Fitting a minibinder to an archaeal hydrogenase protein

An arginine on one of the target's strands offers a binder two kinds of grip: a long, greasy stem and a positively charged tip. Our starting design, a helical minibinder of 86 residues, meets it with a leucine and two aspartates. The target is a protein annotated as a hydrogenase, possibly just one domain, from an unclassified Candidatus Bathyarchaeota organism.

Target sequence: MCLAVPGLVESVAGRTAVVDFGGVKREAVVDLMEPGAVKPGVYVLVHTGFVIQILDRREAEETLELWREVLRNVEPYGEL

Starting binder: MDLDIILDLWDKFTKFALENLEKDDYEEAMEDFEEISEEVYEEMKEYLEKAGDKETAKIFLDMFKEDLKDAKDFFERAWRRRHGNN

The two are predicted to dock like this:
């Protein structure tokens, strides 16, 4: 969960989904989810290339903010 | 803050999964998984060597290493689902 990144499903083709991570689109494998659960417009958590959980919008926004905070603390030049 | 570094690393696992979840030889697939996992760990370690706060970076790297163990479990579960519990 610590490294899972929230995103919005844009499309699904076979065993992959295209997930929009706030403007950055990447593929993720949907094998761990129930058939039909991952579909356009659904928010998901992606961990190591896998969709692992369905989120509502609020959960997705909160998780993304946590990620941004973590990355800010470890950036090479820090944003003070 | 840009998530690109994490998403780039996750792309490596996505490509790995797409290439290897079809393989019948689970042990071979897991050996290849360990290789990609080590590669991803070293890339994150290299990124974090540039961090301004070295102590925070080390804590994050240790957490990252633990989360890569979860990735192994996710791959095993996906493999079993594709192969009908073979």
């Amino acid at each position: 969960m610590c490294l899972a990144v929230p995103g919005l499903v844009e499309s699904v083709a076979g065993r992959t989904a295209v997930v929009d991570f706030g403007g950055v689109k990447r593929e993720a494998v949907v094998d761990l989810m129930e058939p039909g659960a991952v579909k356009p417009g659904v928010y998901v958590l992606v961990h190591t290339g896998f969709v692992i959980q369905i989120l509502d919008r609020r959960e997705a926004e909160e998780t993304l903010e946590l990620w941004r905070e973590v990355l800010r603390n470890v950036e090479p030049y820090g944003e003070l | 803050m840009d998530l690109d570094i994490i998403l780039d690393l996750w792309d490596k696992f996505t490509k790995f999964a797409l290439e290897n979840l079809e393989k019948d030889d689970y042990e071979e697939a897991m050996e290849d998984f360990e290789e990609i996992s080590e590669e991803v760990y070293e890339e994150m370690k290299e990124y974090l060597e540039k961090a301004g706060d070295k102590e925070t970076a080390k804590i994050f790297l240790d957490m990252f290493k633990e989360d890569l163990k979860d990735a192994k479990d996710f791959f095993e579960r996906a493999w079993r689902r594709r192969h009908g519990n073979n």

Every structure and binding verdict here comes from computation, not experiment. Each mutant is compared with the parent, meaning the leading design at that point, and all substitutions are in the binder.

Problem: What do L7M and F64L do together? Binder Leu7, in the first helix, lies against the target's Val5, Phe21, Val24 and Arg26, while Phe64, in the third, touches target Leu3.

Solution: Predicted binding is weaker, so the parent stays. Met7 keeps Phe21 and Arg26 but loses the valines, and Leu64 finds no lasting partner. Both hydrophobic patches seem less well filled, though the blame cannot be divided.

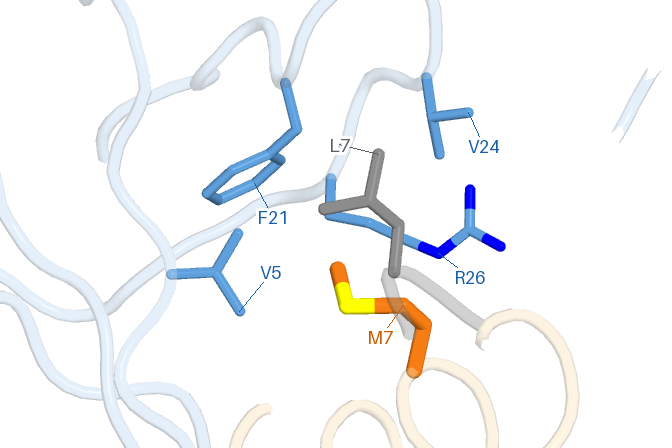
L7M beside target Val5, Phe21, Val24 and Arg26, with the old side chain gray, the new one orange and target residues blue. Throughout, dashed lines are the polar contacts of just the one model drawn; the text goes by what most predictions agree on, which may be fewer bonds.

Problem: How about W10H with F74E? Binder Trp10 hydrogen-bonds to the target backbone at Leu3 and Val46 and leans on His47 and Thr48. Binder Phe74 sits among target Leu32, His47, Phe50 and Ile52.

Solution: The calculation has no real preference, and the parent stands. His10 keeps only the backbone bond to Leu3. Glu74 retains the old ring's neighbors and hydrogen-bonds to His47 and Thr48, perhaps offsetting losses elsewhere.

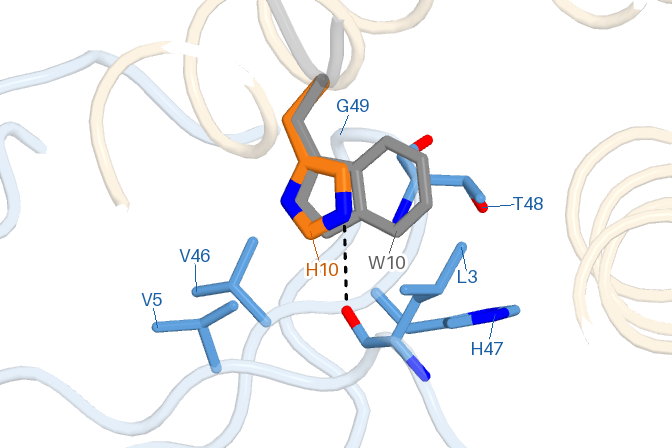
W10H near target Leu3, Val46, His47 and Thr48.

Problem: What follows from E22R and R77L? Glu22, in a binder loop, forms a salt bridge with target Arg15, and binder Arg77 grazes target Leu32.

Solution: The mutant is strongly disfavored by the calculation and is dropped. Leu77 settles against Leu32, but Arg22 has no stable partner, and binder Trp10 loses its bond to target Leu3. Placing a positive charge near Arg15 is a plausible cause, although it is not tested alone.

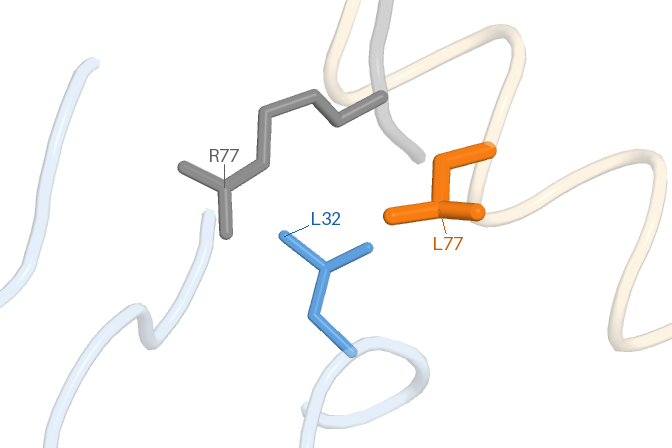
R77L next to target Leu32.

Problem: What about W10Q with R82I? Binder Trp10 bonds to the backbone of target Leu3 and Val46. Arg82, late in the binder's third helix, pairs with target Asp31 but also sits near the like charge of Arg15.

Solution: Predicted binding is stronger, and this mutant becomes the parent. Gln10 hydrogen-bonds to the target backbone at Leu3, Thr48 and Gly49, while Ile82 only brushes Arg15 and Asp31. An amide can both donate and accept hydrogen bonds, which may suit this exposed backbone. Relief of repulsion could also contribute.

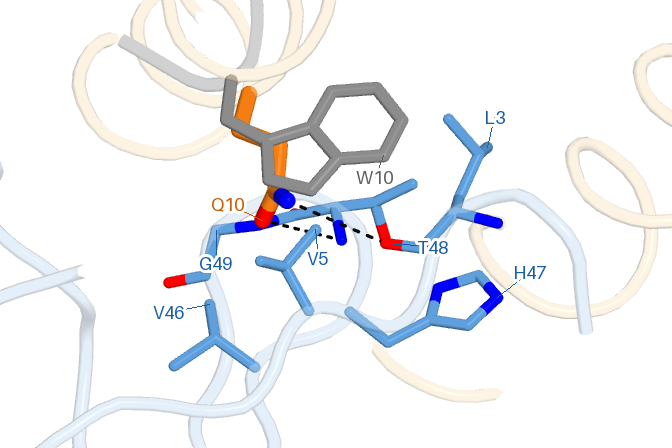
W10Q among target Leu3, Val46, Thr48 and Gly49.

Problem: Does D70E matter? Binder Asp70, in the third helix, makes only glancing contact with target Met1 and His47.

Solution: Predicted binding is essentially unchanged, and Asp70 stays. Glutamate carries the same charge a little farther out, yet engages those residues no more closely.

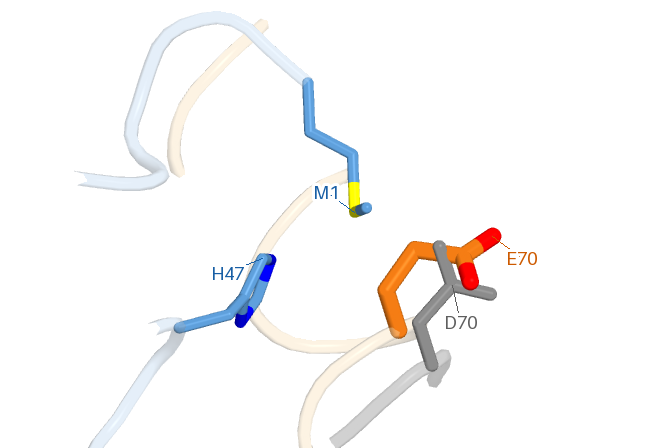
D70E near target Met1 and His47.

Problem: What happens with Q10I and F64L? Binder Gln10 bonds to the target backbone at Leu3, Thr48 and Gly49, and binder Phe64 rests on that same Leu3.

Solution: The result is a computed draw, leaving the parent in place. Ile10 gives up the hydrogen bonds but touches target Leu3 and Val5, while Leu64 meets target Cys2 and Leu3. Hydrophobic contact may substitute for polar bonding here. F64L is tolerated in this company, which hints that L7M hurt the first mutant.

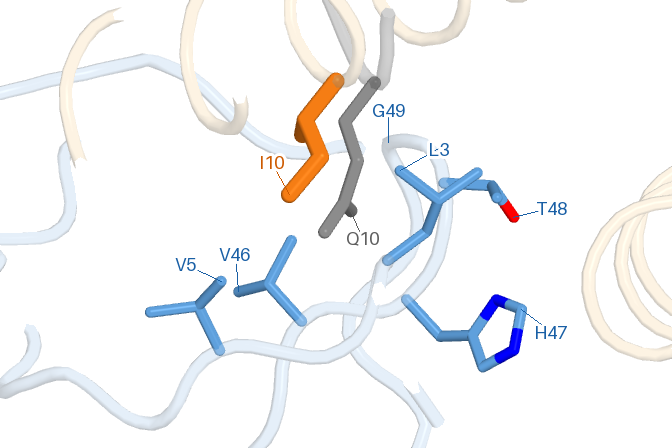
Q10I with target Leu3, Val5, Thr48 and Gly49.

Problem: What does A17D do? The methyl group of Ala17, in the binder's first helix, lies against target Phe50.

Solution: The calculation disfavors it heavily, and Ala17 is kept. No reliable bound arrangement emerges, so there are no new contacts to read. A carboxylate pressed against an aromatic ring would probably shed water without gaining a partner.

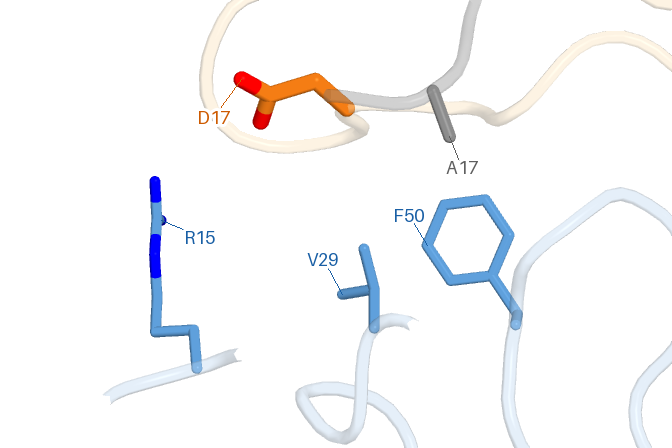
A17D near target Arg15, Val29 and Phe50.

Problem: And A71G? Ala71, midway along the binder's third helix, touches target Thr48.

Solution: This substitution is favored by the calculation and joins the parent. Gly71 only skims His47 and Thr48, but distant contacts appear: binder Leu3, Leu48 and Lys50 meet target Trp67, Val74 and Pro76, respectively. Glycine usually destabilizes a helix, and the local contacts do not explain the gain. Removing the methyl may let the binder seat differently.

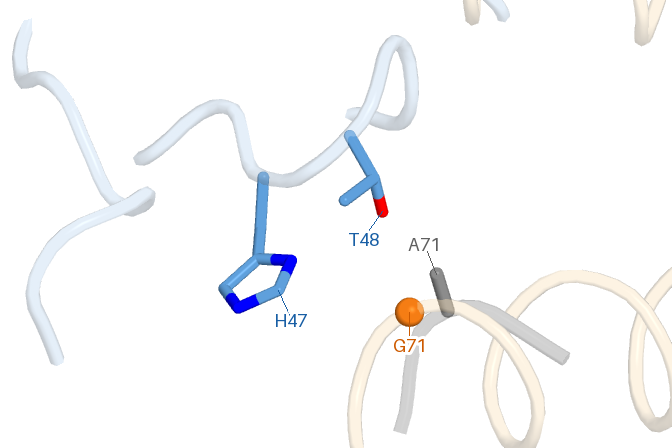
A71G beside target His47 and Thr48.

Problem: What if I82R restores the original arginine? Binder Ile82 sits at the fringe of target Arg15 and Asp31.

Solution: Predicted binding holds level, so Ile82 remains. Arg82 regains the Asp31 salt bridge but crowds Arg15, which loses its bridge to binder Glu22. These effects may cancel. This also suggests that W10Q drove the earlier paired gain, though the parent has since changed.

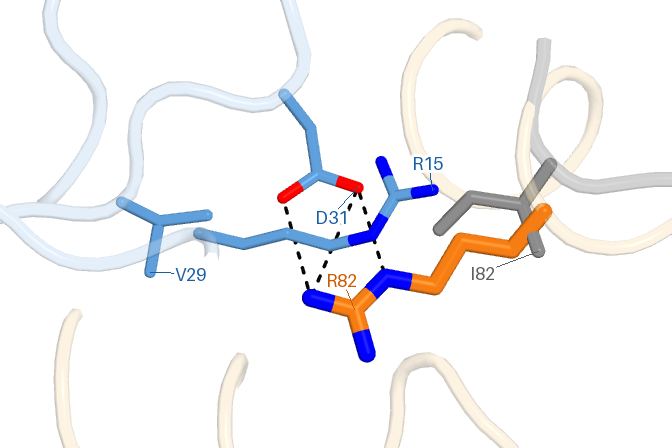
I82R near target Arg15, Val29 and Asp31.

Problem: How does R81K fare? Binder Arg81 bonds to the backbone of target Leu32 and forms a salt bridge with Glu34.

Solution: The calculation rates the two alike, and arginine stays. Lys81 bonds instead to the target backbone at Asp31 and Met33. This loop apparently offers several footholds for a long, positive side chain.

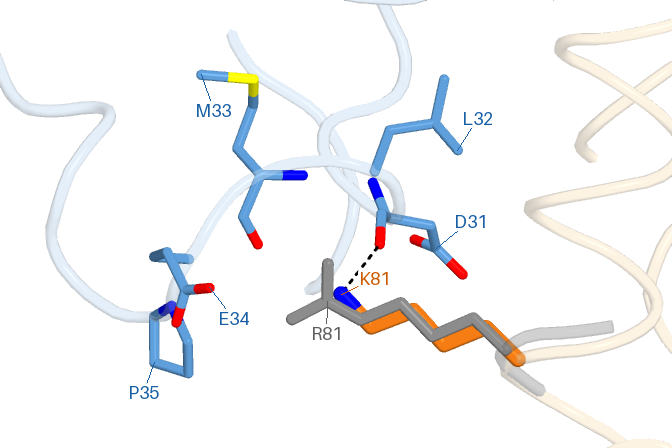
R81K along target Asp31, Leu32, Met33 and Glu34.

Problem: What does D70E do now that Gly71 is next door? Binder Asp70 still lies just at the edge of target Met1 and His47.

Solution: Again predicted binding hardly moves, and the parent is retained. Glu70 remains peripheral, and binder Phe74 slips away from target Met1 at no evident cost.

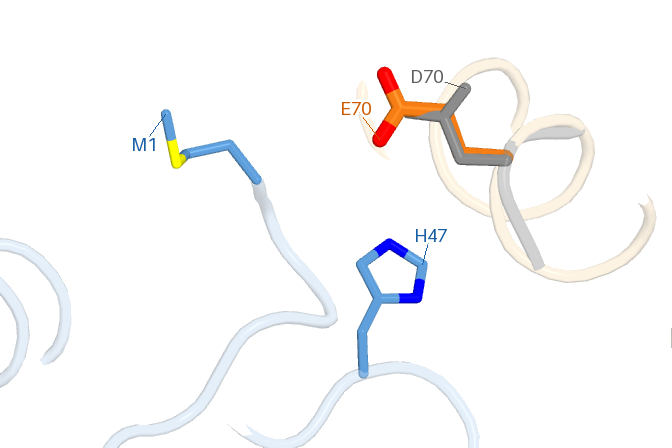
D70E with target Met1 and His47.

Problem: What comes of pairing F74E with I82R? Binder Phe74 contacts target Met1, Leu32, His47 and Ile52, while binder Ile82 lightly touches target Arg15 and Asp31.

Solution: Neither mutant nor parent is favored by the calculation, so nothing carries forward. Glu74 loses Met1 but hydrogen-bonds to His47 and Thr48, and Arg82 again bridges to Asp31. Since I82R alone is neutral on this parent, polar bonds probably compensate for the missing ring.

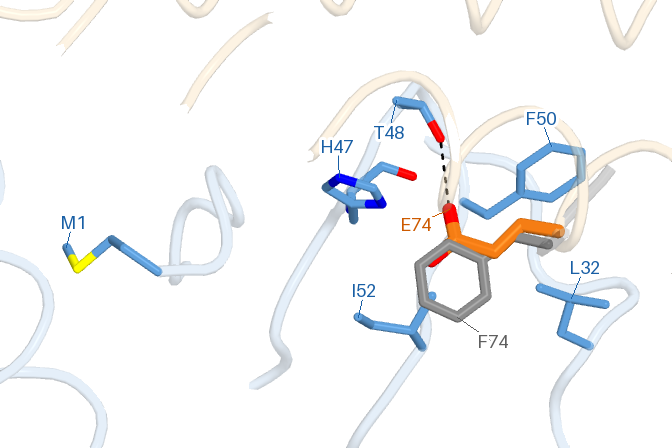
F74E among target Met1, Leu32, His47, Thr48 and Ile52.

Problem: What is the effect of D2S? Asp2, in the binder's opening loop, lies near another negative charge, target Glu75.

Solution: There is no appreciable change in predicted binding, and Asp2 stays. Ser2 removes the repulsion and grazes target Leu71 and Glu75, but binder Met1 and Leu3 lose touch with target Arg68 and Trp67. Any relief may be small or offset.

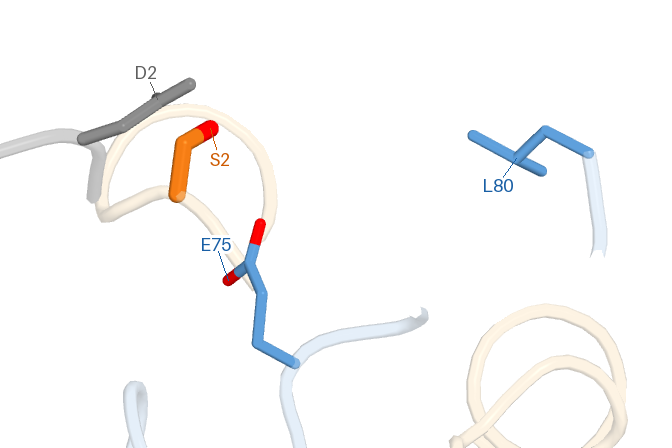
D2S near target Glu75 and Leu80.

Problem: What about L3H with A17G? Binder Leu3 nestles against Trp67 and Leu71 on the target's helix, and binder Ala17 meets target Phe50.

Solution: Predicted binding is far weaker, and the mutant is set aside. The calculation cannot place it with any certainty. Histidine brings polarity to a greasy patch, while glycine removes the methyl facing Phe50 and may loosen the helix. Either or both could be responsible.

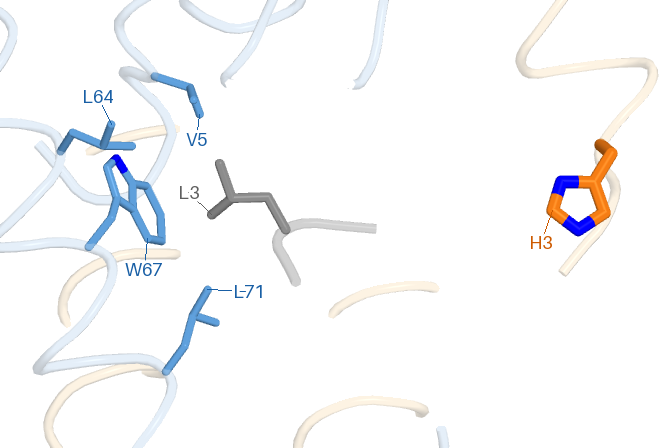
L3H near target Val5, Leu64, Trp67 and Leu71, with the mutant laid onto the parent's pose.

Problem: How does E22D compare? Binder Glu22 holds a salt bridge to target Arg15.

Solution: It ties with the parent in the calculation, so Glu22 is kept. The shorter Asp22 makes the same bridge. Together with the mutant containing E22R, this suggests that charge matters more than reach.

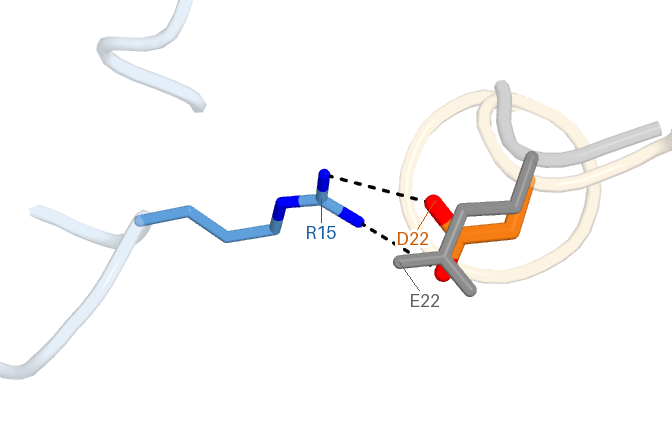
E22D beside target Arg15.

Problem: What do M1L and Y47E bring? Binder Met1 touches target Arg68, and Tyr47, in the binder's second helix, lies on target Pro76.

Solution: Predicted binding stays about the same, as does the parent. Leu1 shifts to target Leu71, Glu47 has no persistent partner, and binder Leu48 and Lys50 let go of target Val74 and Pro76. These outer contacts appear dispensable.

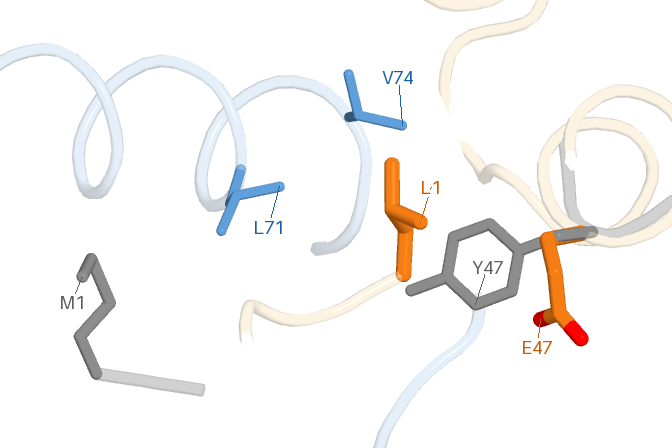
M1L and Y47E with target Leu71 and Val74, the old binder laid onto the new pose.

Problem: What happens with L7W and D11Q? Binder Leu7 touches target Phe21, Val24 and Arg26, with a backbone hydrogen bond to that arginine. Binder Asp11 forms a salt bridge with it.

Solution: The pair is disfavored by the calculation and is not adopted. Trp7 reaches target Val5 but leaves Arg26. Gln11 still touches Arg26 and bonds to the backbone of target Glu27, but cannot form the salt bridge. Both loosen the hold on Arg26, a likely reason for the decline.

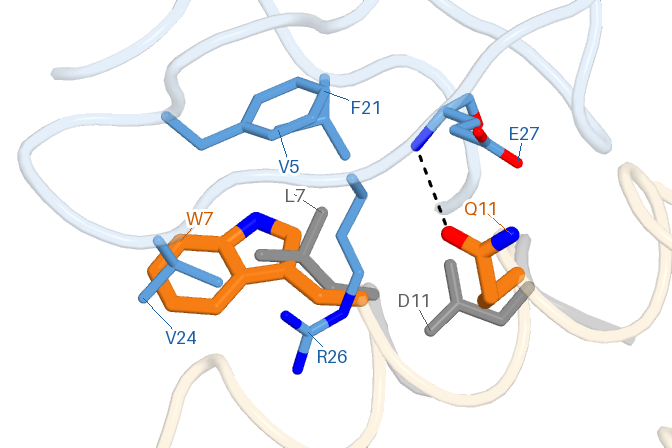
L7W and D11Q around target Val5, Phe21, Val24, Arg26 and Glu27.

The best design overall carries W10Q, A71G and R82I. Its modelled interface is confident, and its predicted binding is stronger than the starting design's.

Final binder: MDLDIILDLQDKFTKFALENLEKDDYEEAMEDFEEISEEVYEEMKEYLEKAGDKETAKIFLDMFKEDLKDGKDFFERAWRRIHGNN

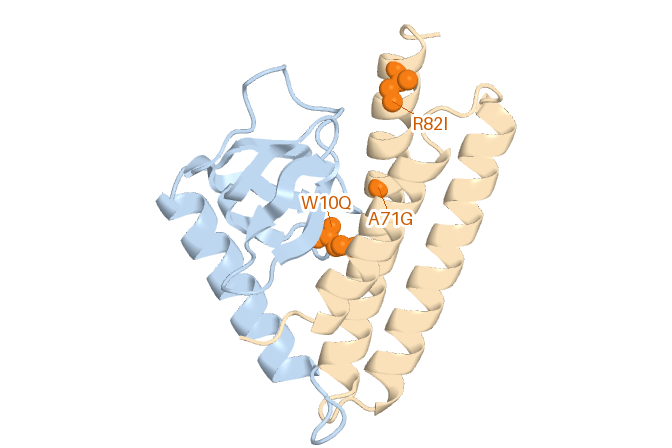
The final complex, with the target pale blue, the binder pale orange and side chains that differ from the start as orange spheres.

For this target, the predictions favor hydrophobic contacts backed by well-placed charges. Binder Leu7 fits beside target Phe21 and Val24, while binder Asp8 and Asp11 pair with target Arg26. Alanine at binder position 17 suits target Phe50, leucine at 3 suits Trp67 and Leu71, and either acid at 22 suits Arg15. Around target His47 and Thr48, the calculation favors a backbone-bonding glutamine at 10, though isoleucine with Leu64 does as well, and glycine over alanine at 71. Binder positions 1, 2, 47, 70, 74, 81 and 82 tolerate the alternatives tried.

The clearest thing to avoid is aspartate at 17. The predictions also caution against methionine or tryptophan at 7, losing the acid at 11, arginine at 22, histidine at 3 and glycine at 17, although each of those warnings comes from a mutant with a second substitution.